Scientist: The target is a DUF4412 domain-containing protein from a Nitrospirota bacterium, possibly just one domain: MQQFWSVLAIVVMSWPSVSSAFTLEFSAEQTVRKGAQSMRGKIYFQPDRWRVEMASPDGPKVAIHRLDKAVTWLLLPNKTYVELPFRFDQITQVAPKLEGEVGRKRVGKEQVGGRPTEKYEVTVEVNGRKQIMYQWVAQDIQFAMKTASADGSWESAYAYVNLGKQPAYLFEIPAGYTKVPMQR

The starting design is a 67-residue minibinder: EEEEEEEKSKELRKLFRKLLKNGSKEIKRVFEFLSRNGGESEEEIYLFLFFIIVNFFPFFEYFFQFQ

Computed backbone of the complex, before any changes:
Amino acid sequence: MQQFWSVLAIVVMSWPSVSSAFTLEFSAEQTVRKGAQSMRGKIYFQPDRWRVEMASPDGPKVAIHRLDKAVTWLLLPNKTYVELPFRFDQITQVAPKLEGEVGRKRVGKEQVGGRPTEKYEVTVEVNGRKQIMYQWVAQDIQFAMKTASADGSWESAYAYVNLGKQPAYLFEIPAGYTKVPMQR
Amino acid sequence: EEEEEEEKSKELRKLFRKLLKNGSKEIKRVFEFLSRNGGESEEEIYLFLFFIIVNFFPFFEYFFQFQ
Repeated sequence: MQQFWSVLAIVVMSWPSVSSAFTLEFSAEQTVRKGAQSMRGKIYFQPDRWRVEMASPDGPKVAIHRLDKAVTWLLLPNKTYVELPFRFDQITQVAPKLEGEVGRKRVGKEQVGGRPTEKYEVTVEVNGRKQIMYQWVAQDIQFAMKTASADGSWESAYAYVNLGKQPAYLFEIPAGYTKVPMQR
Repeated sequence: EEEEEEEKSKELRKLFRKLLKNGSKEIKRVFEFLSRNGGESEEEIYLFLFFIIVNFFPFFEYFFQFQ
């Protein structure tokens, strides 16, 4: 009995798509830096769908990632939205490995957004070329609280994590919105 | 402060031009579509797209070289 359950747990933990198989849900503040530019926003998270709101002078710019549908919705002014055929079936935040990852090693511990994290140096191969990046993973929720390039050119971090269920409407197209096609 | 803002704008313009020149077919379509909606600069569009996908594709810029 115990050996059977231990084997099942190992198989579940190694599965790439839904990896940890937990119902982690939260909202948080997100900060992203690219070069000298800094951007702020909010994230609303469920394992297979994310709502991201980037702060803007004209109100938040909103993207809804539907990993269950392999699409991203961008909400536009005038009650329209566009559907992007992005492939997000391997998620860095909840998967044990990044797409193209060839290895990672623990390089330290530090606090990020008030949560203890383990810092990893991650090697990723893209078209035969290896790149280095860093992730700070909060082990209690198995979520990368911070991700950064090795050369310091960009980073993304979360803070003020509020664990708990997120209302379903946050991940749906709002009432009255019309899908518009992208022209080729 | 204005000098810092101009340097940030120049850096983002370089990244935007690189994205348009070497980006994937889908990303180029998204940039072109958002540009037609008006009111947003090339830099704003780049930053928004970077903001929403950086944690899915941490090598976002390299994607353009190999797609």

Where do they meet?

Colleague: The binder's third helix lies across target strands bearing Val32, Met39, Trp50, Met54 and Trp154. Its second helix covers the target's Leu76, Leu84, Phe86 and Met182, and two binder glutamates pair with the target's Lys34 and Lys61. The structures and outcomes are all computed rather than measured, with each effect judged by comparing predicted interfaces.

Scientist: What does Phe51Leu do in the binder's third helix?

Colleague: It ranks far lower than the starting design. Phe51 rests against the target's Gln30, Val32, Met39, Arg40, Val52 and Met54, whereas the leucine variant cannot be placed reliably. Leucine is probably too small to cover this broad, largely hydrophobic patch.

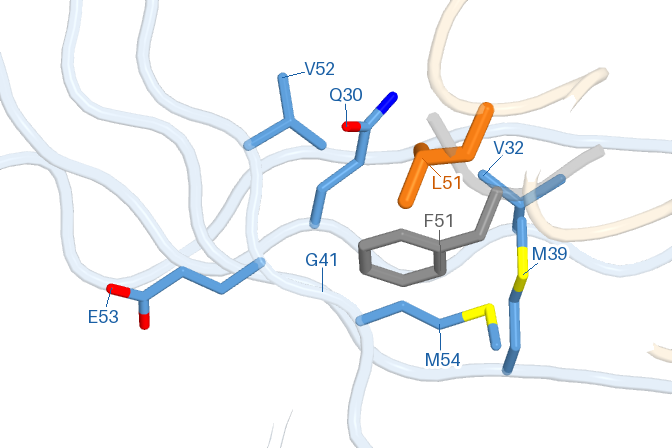
Phe51Leu near the target's Val32, Met39 and Met54, with the old side chain gray, the new one orange and target residues blue. Each close-up shows one of several predicted models, with close polar atoms joined by dashes; some don't hold up in repeat predictions, and the text doesn't count them.

Scientist: And Tyr62Ile, in the fourth helix?

Colleague: That is predicted to be neutral. The binder shifts, but neither side chain keeps a consistent hold on the target.

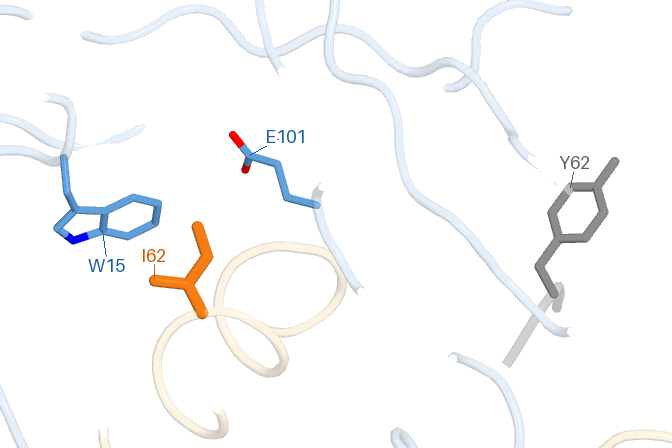
Tyr62Ile with the target's Trp15 and Glu101, the old binder overlaid on the new pose.

Scientist: What about Phe48Trp, in the third helix?

Colleague: It is superior by the score and becomes the parent. Phe48 touches the target's Met54, Lys61 and Leu74. Tryptophan keeps the first two and trades Leu74 for Val52, Val62 and Ala63 as the binder repositions. Its larger ring plausibly covers these strands more fully, though the binder's Ile52 loses a backbone hydrogen bond to the target's His65.

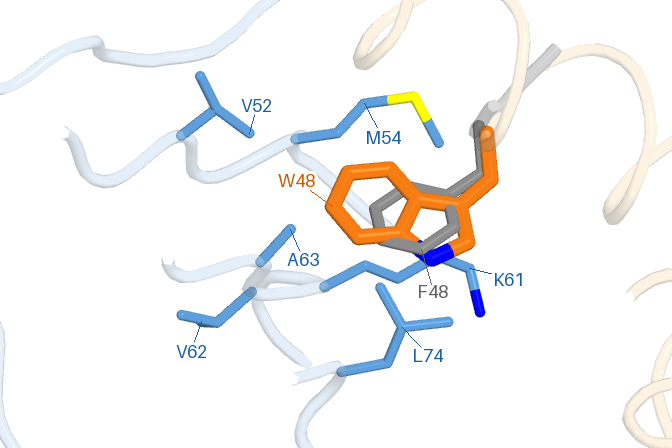
Phe48Trp among the target's Val52, Met54, Lys61, Val62, Ala63 and Leu74.

Scientist: How does Phe56Ser fare, at the end of that helix?

Colleague: It ranks level with the parent. Phenylalanine leans on the target's Trp50 and Phe88, while serine meets Asp89 in a shifted pose. The binder's Ile52 picks up the target's Phe88, which may offset the missing ring.

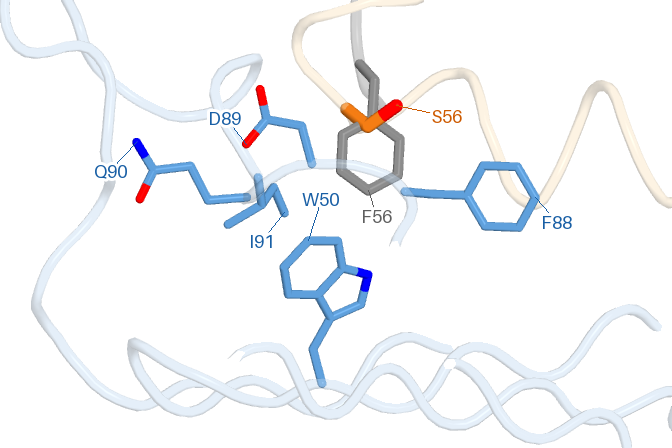
Phe56Ser beside the target's Trp50, Phe88 and Asp89.

Scientist: And Phe57Leu, in the following loop?

Colleague: The ranking hardly moves. Phe57 has no lasting partner, and leucine reaches the target's Met133, Thr147 and Trp154 as the pose changes. These new contacts bring no evident gain, so the parent stays.

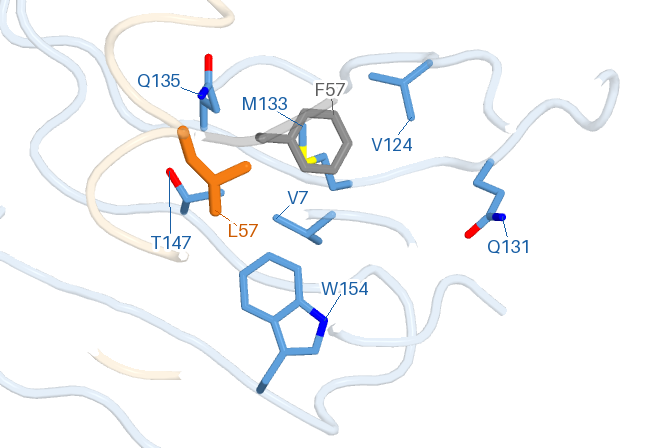
Phe57Leu near the target's Met133, Thr147 and Trp154.

Scientist: What happens with Phe59Ile, in the same loop?

Colleague: The predicted effect is neutral. Phe59 has no firm contact in this parent, and isoleucine finds the target's Phe88 after the binder moves.

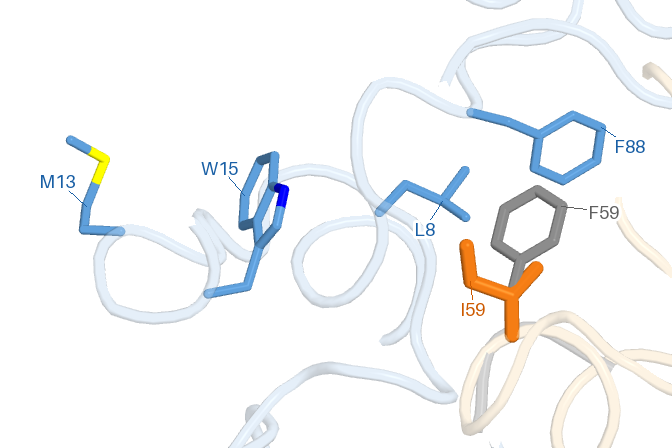
Phe59Ile with the target's Met13, Trp15 and Phe88.

Scientist: And Phe59Leu?

Colleague: It scores much like the parent, and leucine makes no persistent contact either. Together, the two variants suggest that this parent doesn't depend on a ring there.

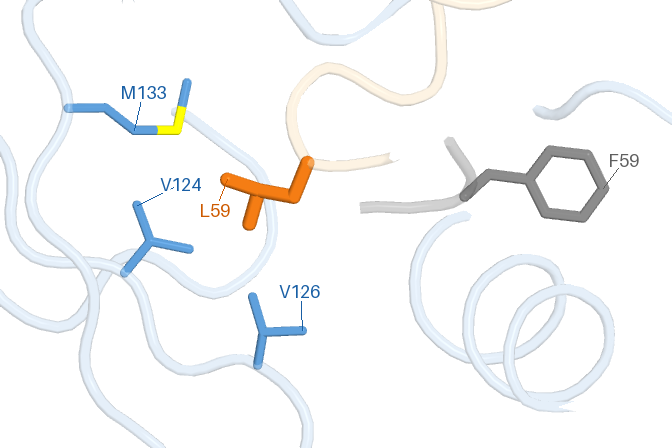
Phe59Leu near the target's Val124, Val126 and Met133, the old binder overlaid on the new pose.

Scientist: What does Leu12Phe do in the first helix?

Colleague: It ranks neither higher nor lower. Leucine lies against the target's Gln37 and phenylalanine against Glu99. Exchanging one polar neighbour for another seems to offer a hydrophobic side chain little.

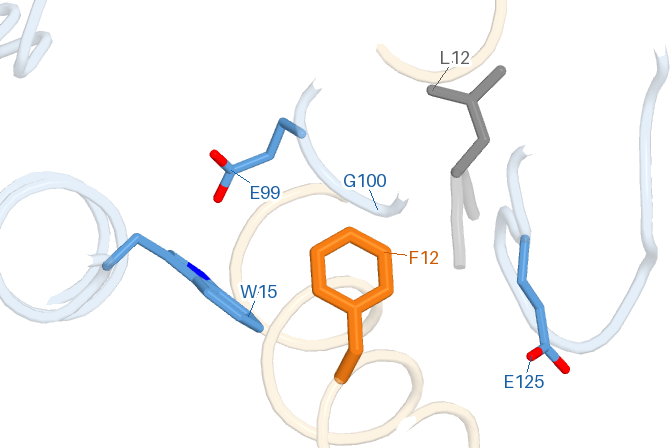
Leu12Phe with the target's Trp15 and Glu99, the old binder overlaid on the new pose.

Scientist: And Lys8Ser, a turn earlier?

Colleague: By the score, the two are about equal. Lysine touches the target's Ala36, while serine hydrogen-bonds to Gln37, apparently an even trade.

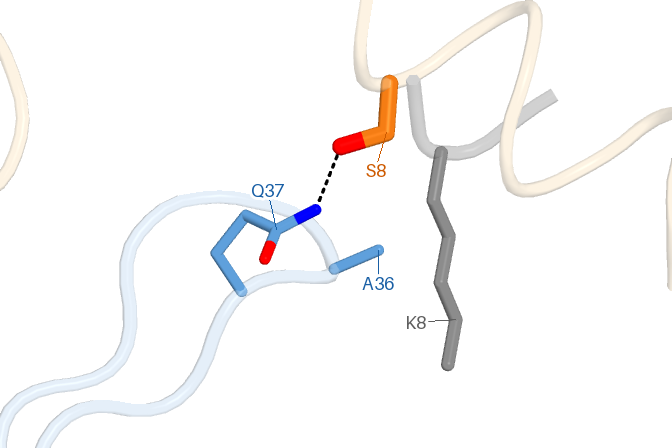
Lys8Ser beside the target's Ala36 and Gln37.

Scientist: What about Phe60Pro, where the fourth helix begins?

Colleague: It ranks far higher, so the parent now carries Phe48Trp/Phe60Pro. Phe60 has no regular contact, but proline settles against the target's Trp154 in a new pose. Proline suits the start of a helix and stacks well on aromatic rings, so it may both stiffen this segment and seat it. Elsewhere, the binder's Arg13 gains a salt bridge to the target's Glu125, and the binder's Phe16 reaches the target's Glu99.

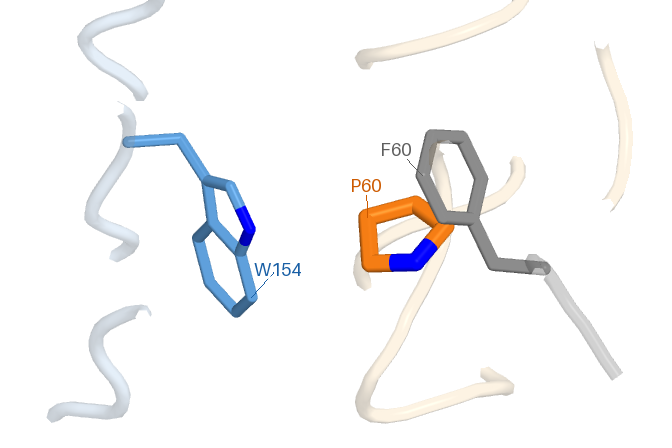
Phe60Pro next to the target's Trp154.

Scientist: How does Val54Gly do, back in the third helix?

Colleague: It is predicted to destabilize the complex severely. Valine fits against the target's Val32, Trp154 and Ser156. Glycine loses all three and keeps only the backbone hydrogen bond to the target's Gln93. It likely leaves a cavity, and its flexibility may also loosen the helix.

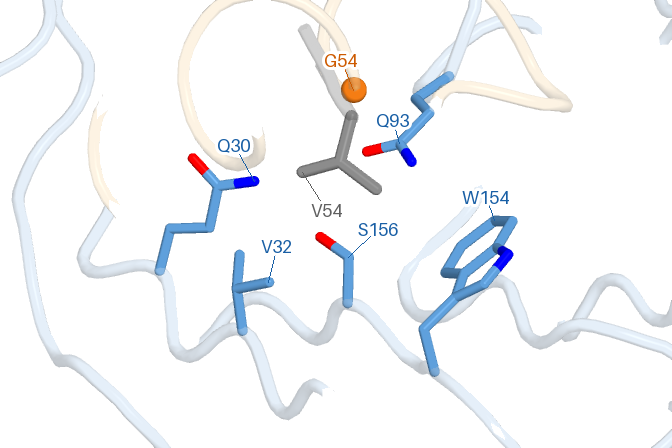
Val54Gly among the target's Val32, Gln93, Trp154 and Ser156.

Scientist: And Ile52Val, in the same helix?

Colleague: That leaves the ranking essentially unchanged. Both side chains touch the target's Ala63, and valine also meets Trp50. A slightly smaller branched side chain appears to serve equally well.

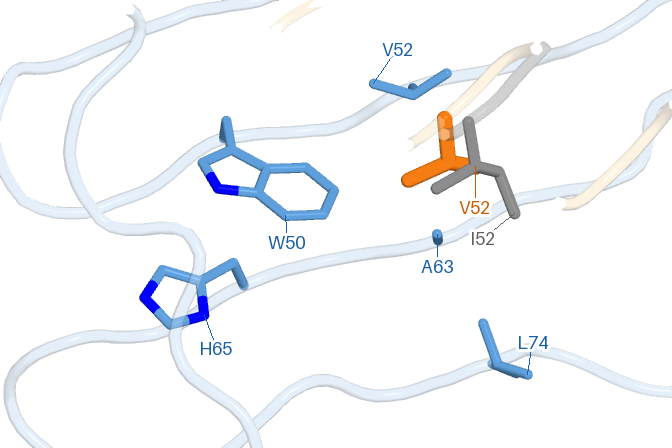
Ile52Val near the target's Trp50 and Ala63.

Scientist: What does Glu40Met do, in the loop before that helix?

Colleague: It is predicted to be neutral. Glutamate forms a salt bridge with the target's Lys61, and methionine simply rests against that lysine. The charge pair seems replaceable.

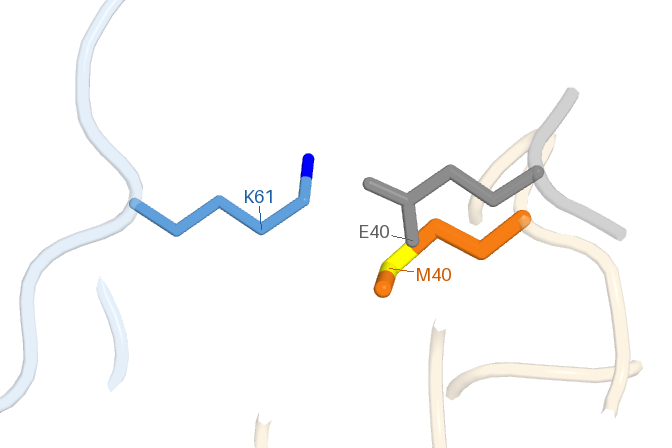
Glu40Met beside the target's Lys61.

Scientist: And Ser24Asn, between the first two helices?

Colleague: It comes out on a par with the parent. Neither residue engages the target consistently. The binder's Arg13 and Phe16 move to the target's Asn127, giving up the Glu125 salt bridge and the Glu99 contact at no apparent cost.

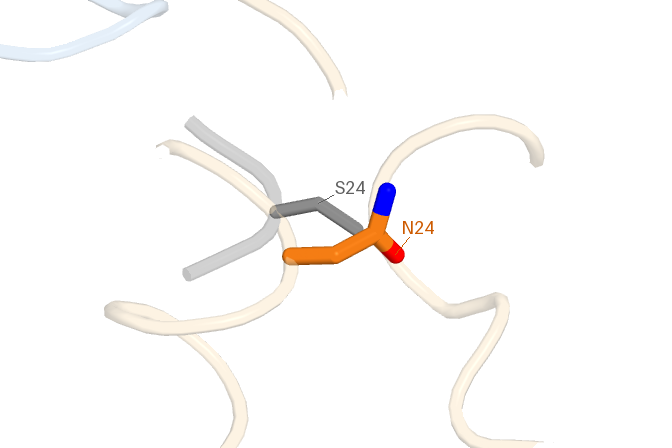
Ser24Asn, with no target residue close enough to be drawn.

Scientist: What about Phe16Val, in the first helix?

Colleague: It is predicted to be beneficial and is carried forward. Phe16 touches the target's Glu99 and Gly100, while valine has no stable contact. The binder's Arg13 loses its salt bridge, but its Lys8, Leu12 and Leu15 now meet the target's Ala36, Gln37 and Lys34, respectively. Removing the ring may let the helix settle there, although the contacts don't establish the cause.

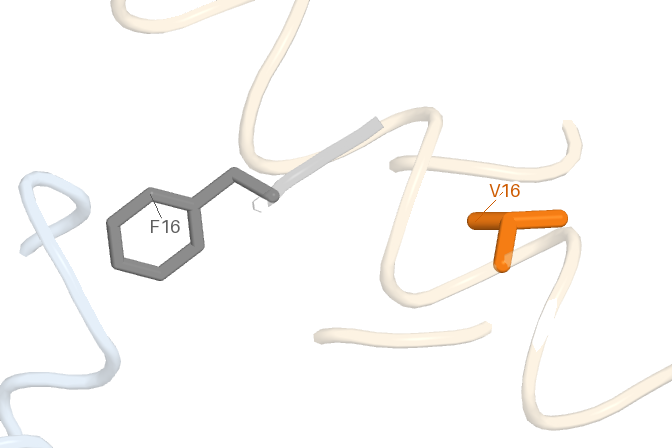
Phe16Val, with the old binder overlaid on the new pose and no target residue close enough to be drawn.

Scientist: Which design is best overall?

Colleague: Phe16Val/Phe48Trp/Phe60Pro ranks far higher than the start and has a confidently predicted interface. Its sequence is: EEEEEEEKSKELRKLVRKLLKNGSKEIKRVFEFLSRNGGESEEEIYLWLFFIIVNFFPFPEYFFQFQ

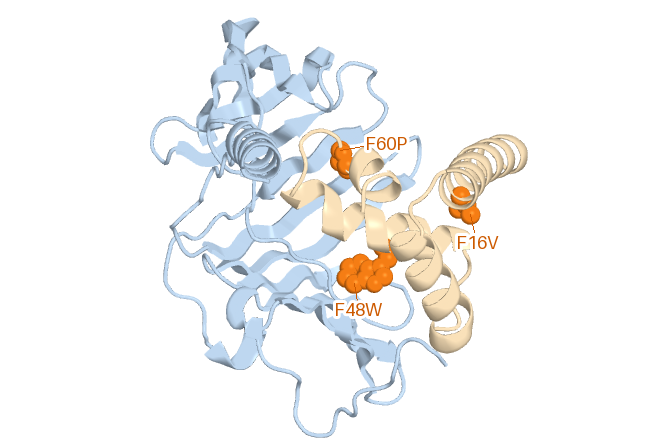
The final complex, with the target pale blue, the binder pale orange and the mutated side chains as orange spheres.

Scientist: So what does this target want from a binder?

Colleague: The predictions favor a hydrophobic third helix fitted closely to the target's strands. That means phenylalanine at binder position 51 over the target's Val32, Met39 and Met54, tryptophan at 48 reaching the target's Val52 and Ala63, and valine at 54 against the target's Trp154. They also favor proline at 60 on that same tryptophan, and valine over phenylalanine at 16.

The second helix's hydrophobic contacts and the hydrogen bonds from the binder's Asn55 to the target's Gln30 and Tyr158 are present but untested. Binder positions 8, 12, 24, 40, 52, 56, 57, 59 and 62 tolerate the mutations tried, though several engage the target differently in the final design and may be less forgiving there. What the predictions most disfavor is shrinking the central side chains, as with leucine at 51 or glycine at 54.